User: Here is a nanobody and its target, a bacterial protein with a Phage-Barnase-EndoU-ColicinE5/D-RelE like nuclease 2 domain. How do they fit together?

Target: MTEQFFCSYLGSEVELTQERKKHILQRHPDLPTAYLELIADTLNQPDQVRRDVRFENTLLFSRWFATLRKGKYAVVAVVSDTFPLERHWIVTAYISRKITQGEIIWTRS

Starting nanobody: QVQLQESGGGLVAAGGSLRLSCAASGNVSSIRIVGWYRQAPGKERELVASITKGVLTGYADSVKGRFTISRDNAKNTVYLAMASLKPEDTAVYYCAALVRLSSGPRLLREEDFDYWGQGTQVTVSS

The two are predicted to dock like this:
């Protein structure tokens, strides 16, 4: 089942497929059980958005969660098609103490 | 309540370059997508390039590699850089803004764009 998450920055729903969920959990076993809520909160109200210029049409959405052990960022990577179909989907998500990839293009004020 | 104004059209020789500008005013924060459309004489209007708030871009196959869409958020302006121009690129070029929210994947249709500029003529001589 594909899940949908509203992204405030994009003004659109972002898809998460079952295949991508399996990939995320296999690659990032340190994610908490409630990782879907972290993804939802990060896309709905990100702290920062970054462009990952290494890849076509890829944005990194990040949000700090003090409630994670020692406090951590959640990072959600979203790839988009914008022609002729507007579509946004999650390719990965993880938690991290630092964000070293991408250029900041938007910060919540 | 969005106003769009194109500029930068003109006459150019084949193989040449032009840069179109689309200046936005009014409630510009509501704009999610800006598209460049073109309409050649006797033809239907076609979307050639699009750019989102996050600077995500897309292009029609006929212009890939030759046209580049970009935006300057400080100036509320979207640009279309056109290189290697061909006589078949001759058209009136329009910028259009889409403001409505999306609830999932959707084809970008002309009717989904809420605001339109008046157009700028590009003529490519052979």
């Amino acid at each position: 089942m594909t899940e949908q998450f509203f992204c405030s920055y994009l003004g659109s729903e972002v898809e998460l497929t079952q295949e991508r969920k399996k990939h995320i959990l296999q690659r990032h076993p340190d994610l908490p059980t409630a990782y879907l809520e972290l993804i939802a909160d990060t896309l709905n109200q990100p702290d920062q958005v970054r462009r990952d210029v290494r890849f076509e049409n890829t944005l990194l959405f990040s949000r700090w969660f003090a409630t994670l052990r020692k406090g951590k960022y959640a990072v959600v990577a979203v790839v988009s098609d914008t022609f002729p179909l507007e579509r946004h989907w999650i390719v990965t998500a993880y938690i991290s103490r630092k964000i070293t990839q991408g250029e900041i293009i938007w910060t919540r004020s | 309540q969005v106003q769009l104004q194109e500029s930068g059209g003109g006459l150019v020789a084949a193989g040449g370059s032009l840069r179109l500008s689309c200046a936005a005013s009014g409630n510009v924060s509501s704009i999610r997508i800006v598209g460049w459309y073109r309409q050649a004489p006797g033809k239907e209007r076609e979307l050639v390039a699009s750019i989102t708030k996050g600077v995500l871009t897309g292009y029609a196959d006929s212009v890939k590699g030759r046209f580049t869409i970009s935006r300057d958020n400080a100036k509320n302006t979207v640009y279309l850089a056109m290189a290697s121009l061909k006589p078949e690129d001759t058209a009136v070029y329009y910028c259009a803004a889409l403001v409505r929210l999306s609830s999932g994947p959707r084809l970008l249709r002309e009717e989904d764009f809420d605001y339109w500029g008046q157009g700028t003529q590009v003529t490519v001589s052979s």

Advisor: All structures and outcomes here are computed, not measured. Numbering runs sequentially along each chain.

The nanobody's CDR3 forms backbone hydrogen bonds with target strand residues G11 and E13 and loop residues P84 and E86. CDR2 lies against target Y9, N57, L59, S80 and T82. In CDR1, R32 makes a salt bridge with target E86, while framework L47 and A60 cover target F83. This design is our first template, the one to beat.

User: Is L56I, in CDR2, a gain-of-affinity mutation?

Advisor: No, predicted affinity is about unchanged. Isoleucine keeps leucine's contacts with target N57, L59 and S80 and adds T82, to no evident benefit. The template stays.

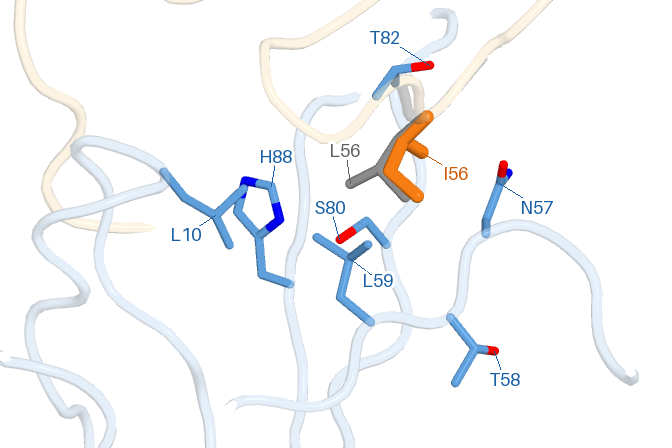
L56I near target N57, L59, S80 and T82, with the old side chain gray, the new one orange and target residues blue. The close-ups each come from a single predicted structure, whose polar contacts are dashed; the discussion ignores those that don't recur across predictions.

User: With K53E/R106S, does the binder become less sticky?

Advisor: Yes, far less sticky in the prediction. In the template, CDR2's K53 rests against target Y9, and CDR3's R106 pairs backbones with target E86. The variant has no reliable pose. Losing two positive charges and adding a negative one may suit this glutamate-bearing surface poorly.

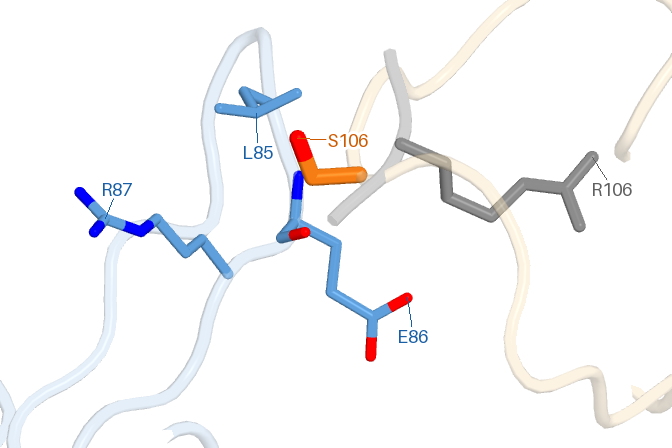
R106S near target L85, E86 and R87, with the variant overlaid on the earlier pose.

User: Would L56D be considered affinity-maturing?

Advisor: No, it erodes predicted affinity. Aspartate hydrogen-bonds to target S80 and still touches N57, but loses L59. The new bond probably cannot repay the lost hydrophobic contact and the cost of partly burying a charge.

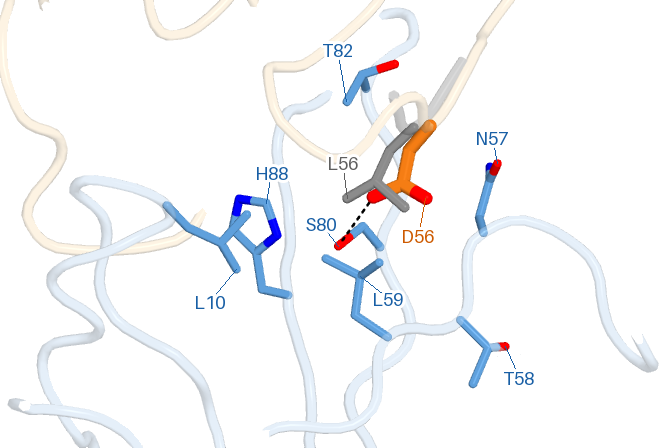
L56D near target N57, L59 and S80.

User: Which direction does affinity move with K53N/S103T?

Advisor: Upward, by the prediction, and this becomes the template. N53 stays against target Y9 and adds a hydrogen bond to its backbone. In CDR3, T103 only grazes target E13, much as serine did. Binder I33 and P105 lose contact with target E86 and L85, respectively. The new bond may explain the gain, though neither mutation is tested alone.

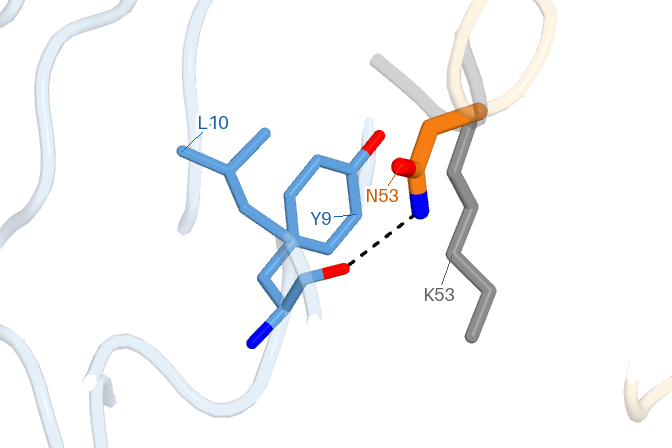
K53N beside target Y9 and L10.

User: Does T57Y/L101I bring a gain in affinity?

Advisor: No, it reduces predicted affinity. Binder Y57 in CDR2 keeps the backbone bonds to target N57 and T82. In CDR3, L101 touches both target F6 and G11, whereas I101 reaches only F6. Isoleucine's earlier branching may fit less well, but tyrosine could also contribute.

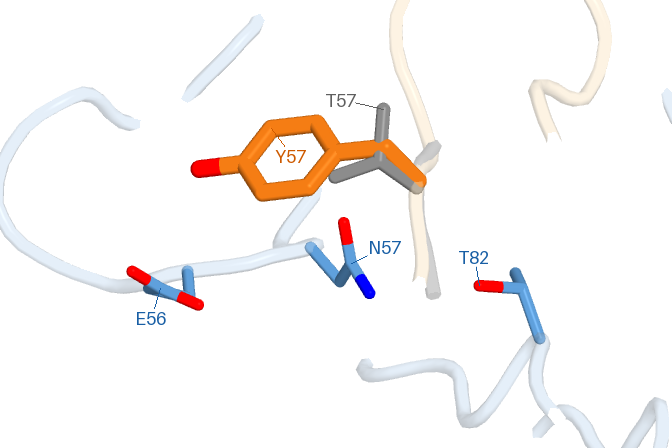
T57Y near target E56, N57 and T82.

User: Does S102R/P105L, both in CDR3, make the binder less sticky?

Advisor: Yes, it is predicted to be less sticky. R102 gains a salt bridge with target E86 and a bond to S12, but of serine's backbone bonds to G11 and E13, only the first survives. Binder L105 keeps proline's contact with target R87 and loses E15. The salt bridge apparently does not offset the other changes.

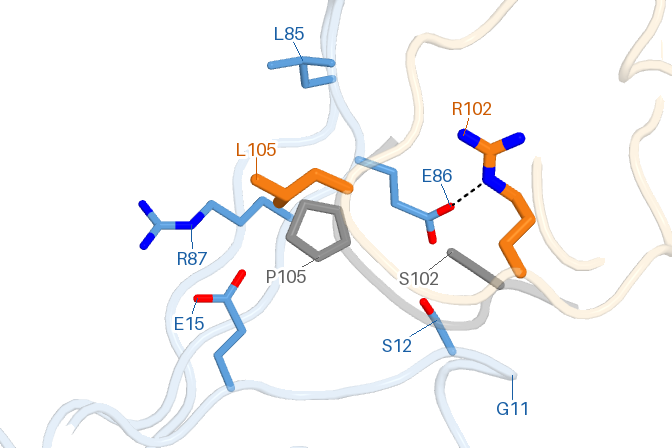
S102R/P105L among target G11, S12, E15, E86 and R87.

User: Does L56M/R106T mature affinity?

Advisor: No, predicted affinity erodes sharply. M56 trades contact with target T82 for T58, and T106 retains the backbone bond to target E86. Binder V55 loses target I105, while binder N53 no longer rests against target Y9 but bonds to it through its own backbone. These shifts do not clearly explain so large a drop.

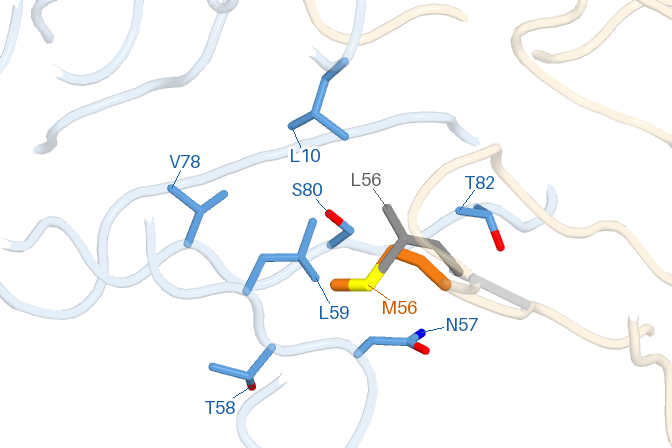
L56M near target N57, T58, L59, S80 and T82.

User: Which way does affinity move with L56I on the current template?

Advisor: Downward, in the model. Both side chains now touch target N57, L59, S80 and T82. Further away, binder L108 loses its packing against target P84, and binder L107 gains target L85. The cause is unclear, but a mutation that looks neutral in one background can cost in another.

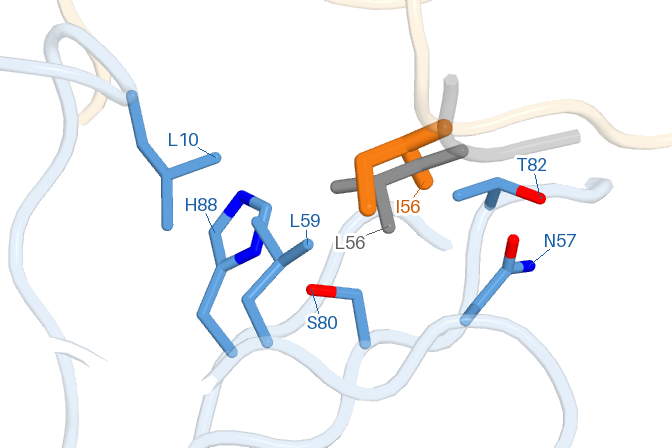
L56I near target N57, L59, S80 and T82.

User: Is S50G/L108F a gain-of-affinity variant?

Advisor: No, predicted affinity falls steeply. In the template, CDR2's S50 hydrogen-bonds to the backbone of target T82, and CDR3's L108 lies against target P84 and E86. No dependable pose emerges for the variant. Glycine removes the bonding hydroxyl, and phenylalanine may crowd the target loop.

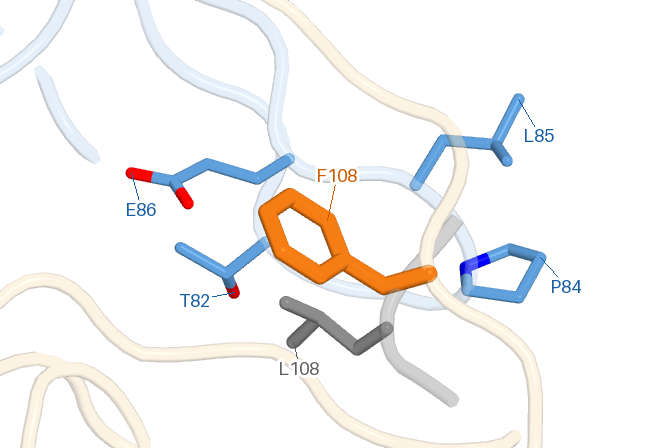
L108F near target T82, P84, L85 and E86.

User: With L101M/S102M, is the binder less sticky?

Advisor: Yes, the prediction makes it less sticky. M101 preserves the contacts with target F6 and G11. M102, however, loses both backbone bonds to target G11 and E13 and only skims the surface. That lost pairing is the likelier cause.

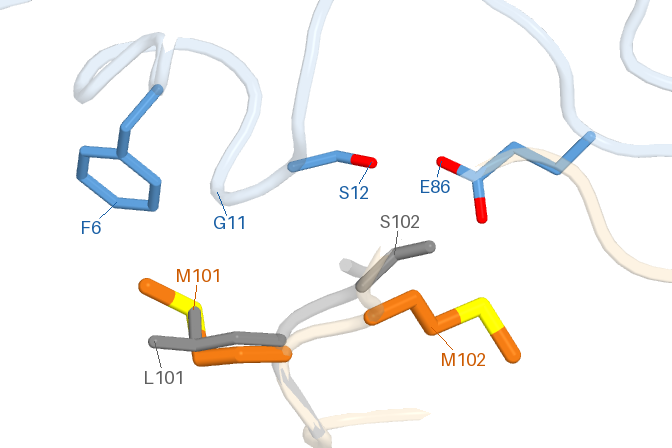
L101M/S102M near target F6, G11, S12 and E86.

User: Would S50K/G58Y count as affinity maturation?

Advisor: No, it greatly erodes predicted affinity. Both CDR2 positions hydrogen-bond to target T82 in the template, G58 through its backbone. The variant cannot be placed with confidence, perhaps because two large side chains replace small ones so close to the target.

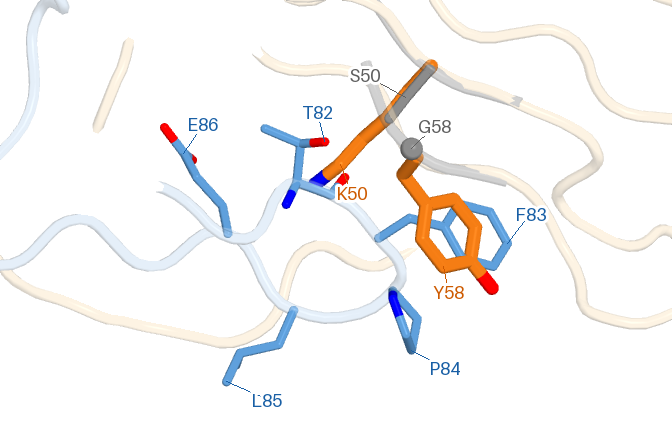
S50K/G58Y near target T82, F83 and P84, with the variant overlaid on the earlier pose.

User: Where does affinity go with Y59H/S102T?

Advisor: Essentially nowhere in the prediction, so the template stays. Binder H59 in CDR2 brushes target F83, as tyrosine does. T102 keeps the backbone bond to target G11 and bonds to S12 and E86. It loses its bond to target E13, but binder G104 makes one, which may compensate.

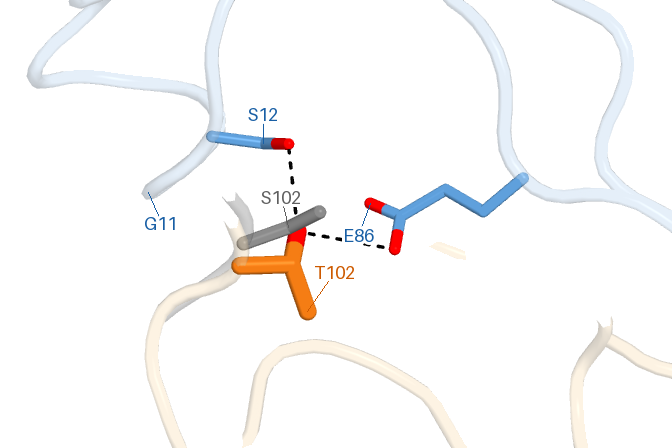
S102T near target G11, S12 and E86.

User: Is S102D a gain-of-affinity mutation?

Advisor: No, it reduces predicted affinity severely. Aspartate loses both of serine's backbone bonds and hardly reaches target S12 and E13. Repulsion from target E13 and E86 plausibly displaces it, and a new salt bridge from binder R106 to target E86 does not rescue it.

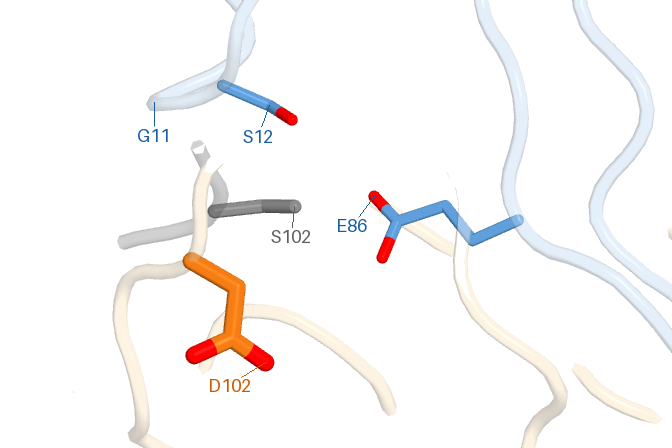
S102D near target G11, S12 and E86.

User: Does the binder lose stickiness with T57I/L108R?

Advisor: Yes, a great deal by the prediction. The template's T57 bonds to target N57 and T82, and its L108 lies against target P84 and E86, but the variant has no trustworthy pose. Arginine may fit poorly in leucine's place despite the nearby acid, though the isoleucine cannot be ruled out.

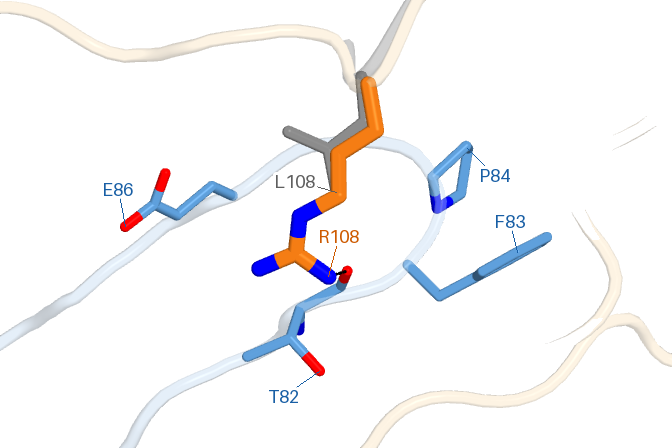
L108R near target T82, F83, P84 and E86.

User: Is S50N an affinity-maturing change?

Advisor: Yes, it matures predicted affinity and becomes the template. Asparagine keeps serine's bond to the backbone of target T82, adds another to that residue and nestles against it. The slightly longer polar side chain seems to fill the space better, although binder L108 loses its packing against target P84.

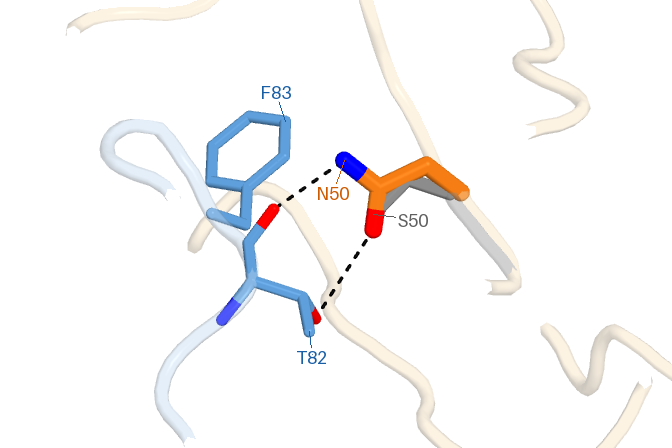
S50N beside target T82 and F83.

User: Which direction does P105Y/L108Y take affinity?

Advisor: Far downward, in the prediction. The template's P105 sits against target E15 and R87, while its L108 pairs backbones with target P84 and touches E86. The variant yields no convincing pose. Two bulky rings and the loss of proline's rigidity may disrupt CDR3.

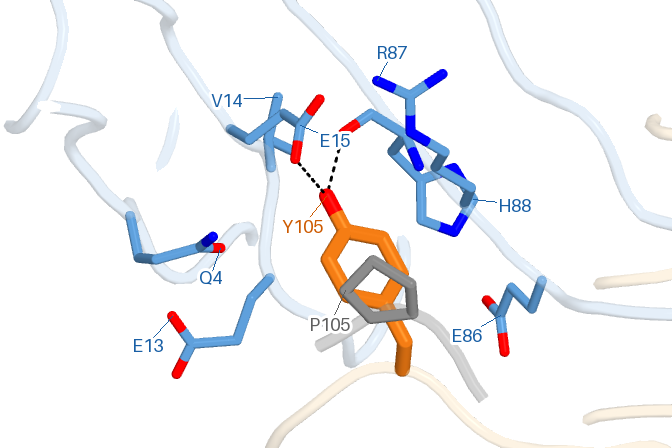
P105Y near target E13, E15, E86 and R87.

User: Does I33L/G58K gain affinity?

Advisor: No, predicted affinity drops heavily. In the template, CDR1's I33 only grazes target E86, whereas G58 bonds to target T82. The variant's pose is too uncertain to read. As with G58Y, there may be little room for a large side chain, but neither replacement is tested alone.

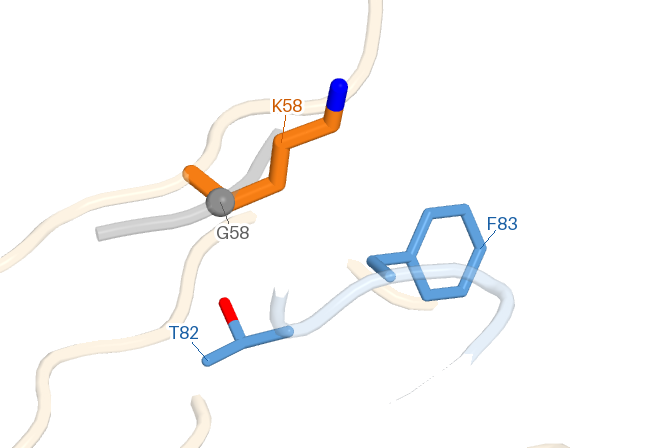
G58K beside target T82 and F83.

User: With T52L/D112S, does the binder become less sticky?

Advisor: No, it is predicted to become stickier, making this the template. In CDR2, T52 has only a glancing contact with target T82, while L52 reaches target E86 and lies against it. CDR3 position 112 makes no lasting target contact either way. Better packing, one less negative charge, or both could be responsible.

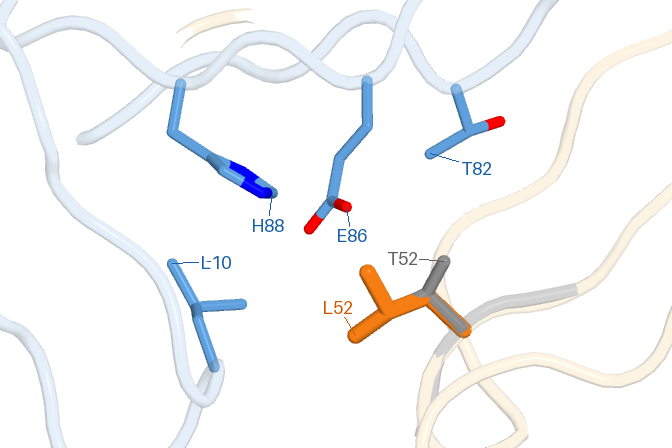
T52L among target L10, T82, E86 and H88.

User: Which design is best overall, and what does this target want?

Advisor: The best carries S50N/T52L/K53N/S103T/D112S. It has a confidently modelled interface and far better predicted binding than the start.

Final nanobody: QVQLQESGGGLVAAGGSLRLSCAASGNVSSIRIVGWYRQAPGKERELVANILNGVLTGYADSVKGRFTISRDNAKNTVYLAMASLKPEDTAVYYCAALVRLSTGPRLLREESFDYWGQGTQVTVSS

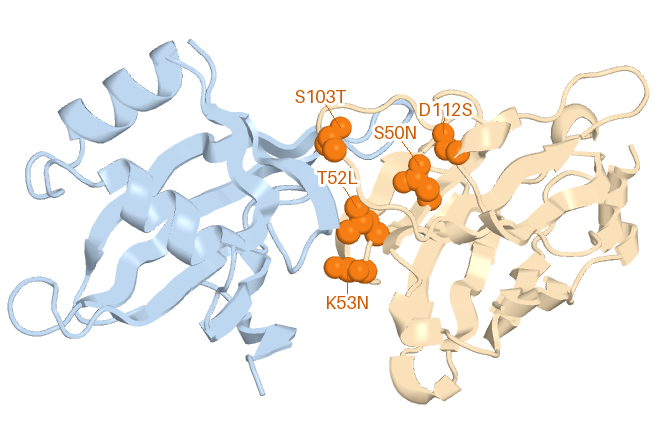
The final complex, with the target pale blue, the binder pale orange and side chains that differ from the start as orange spheres.

The predictions favor close backbone pairing with target G11, E13, P84 and E86. That suits a small, uncharged hydroxyl side chain at binder 102, with L101, P105, R106 and L108 retained around it. Binder R32 supplies the salt bridge to target E86, and binder L47 and A60 cover target F83.

In CDR2, they favor asparagine at 50 to bond with target T82, leucine at 56 against target L59, and T57 and G58 left in place. Asparagine at 53, bonding to target Y9, and leucine at 52, against target E86, also appear favorable, though each arrives with a second mutation.

They disfavor aspartate at binder 56 and especially 102. On the weaker evidence of paired mutations, they also argue against long side chains at 50, 58 and 102, aromatic or charged ones at 108, and giving up the arginine at 106.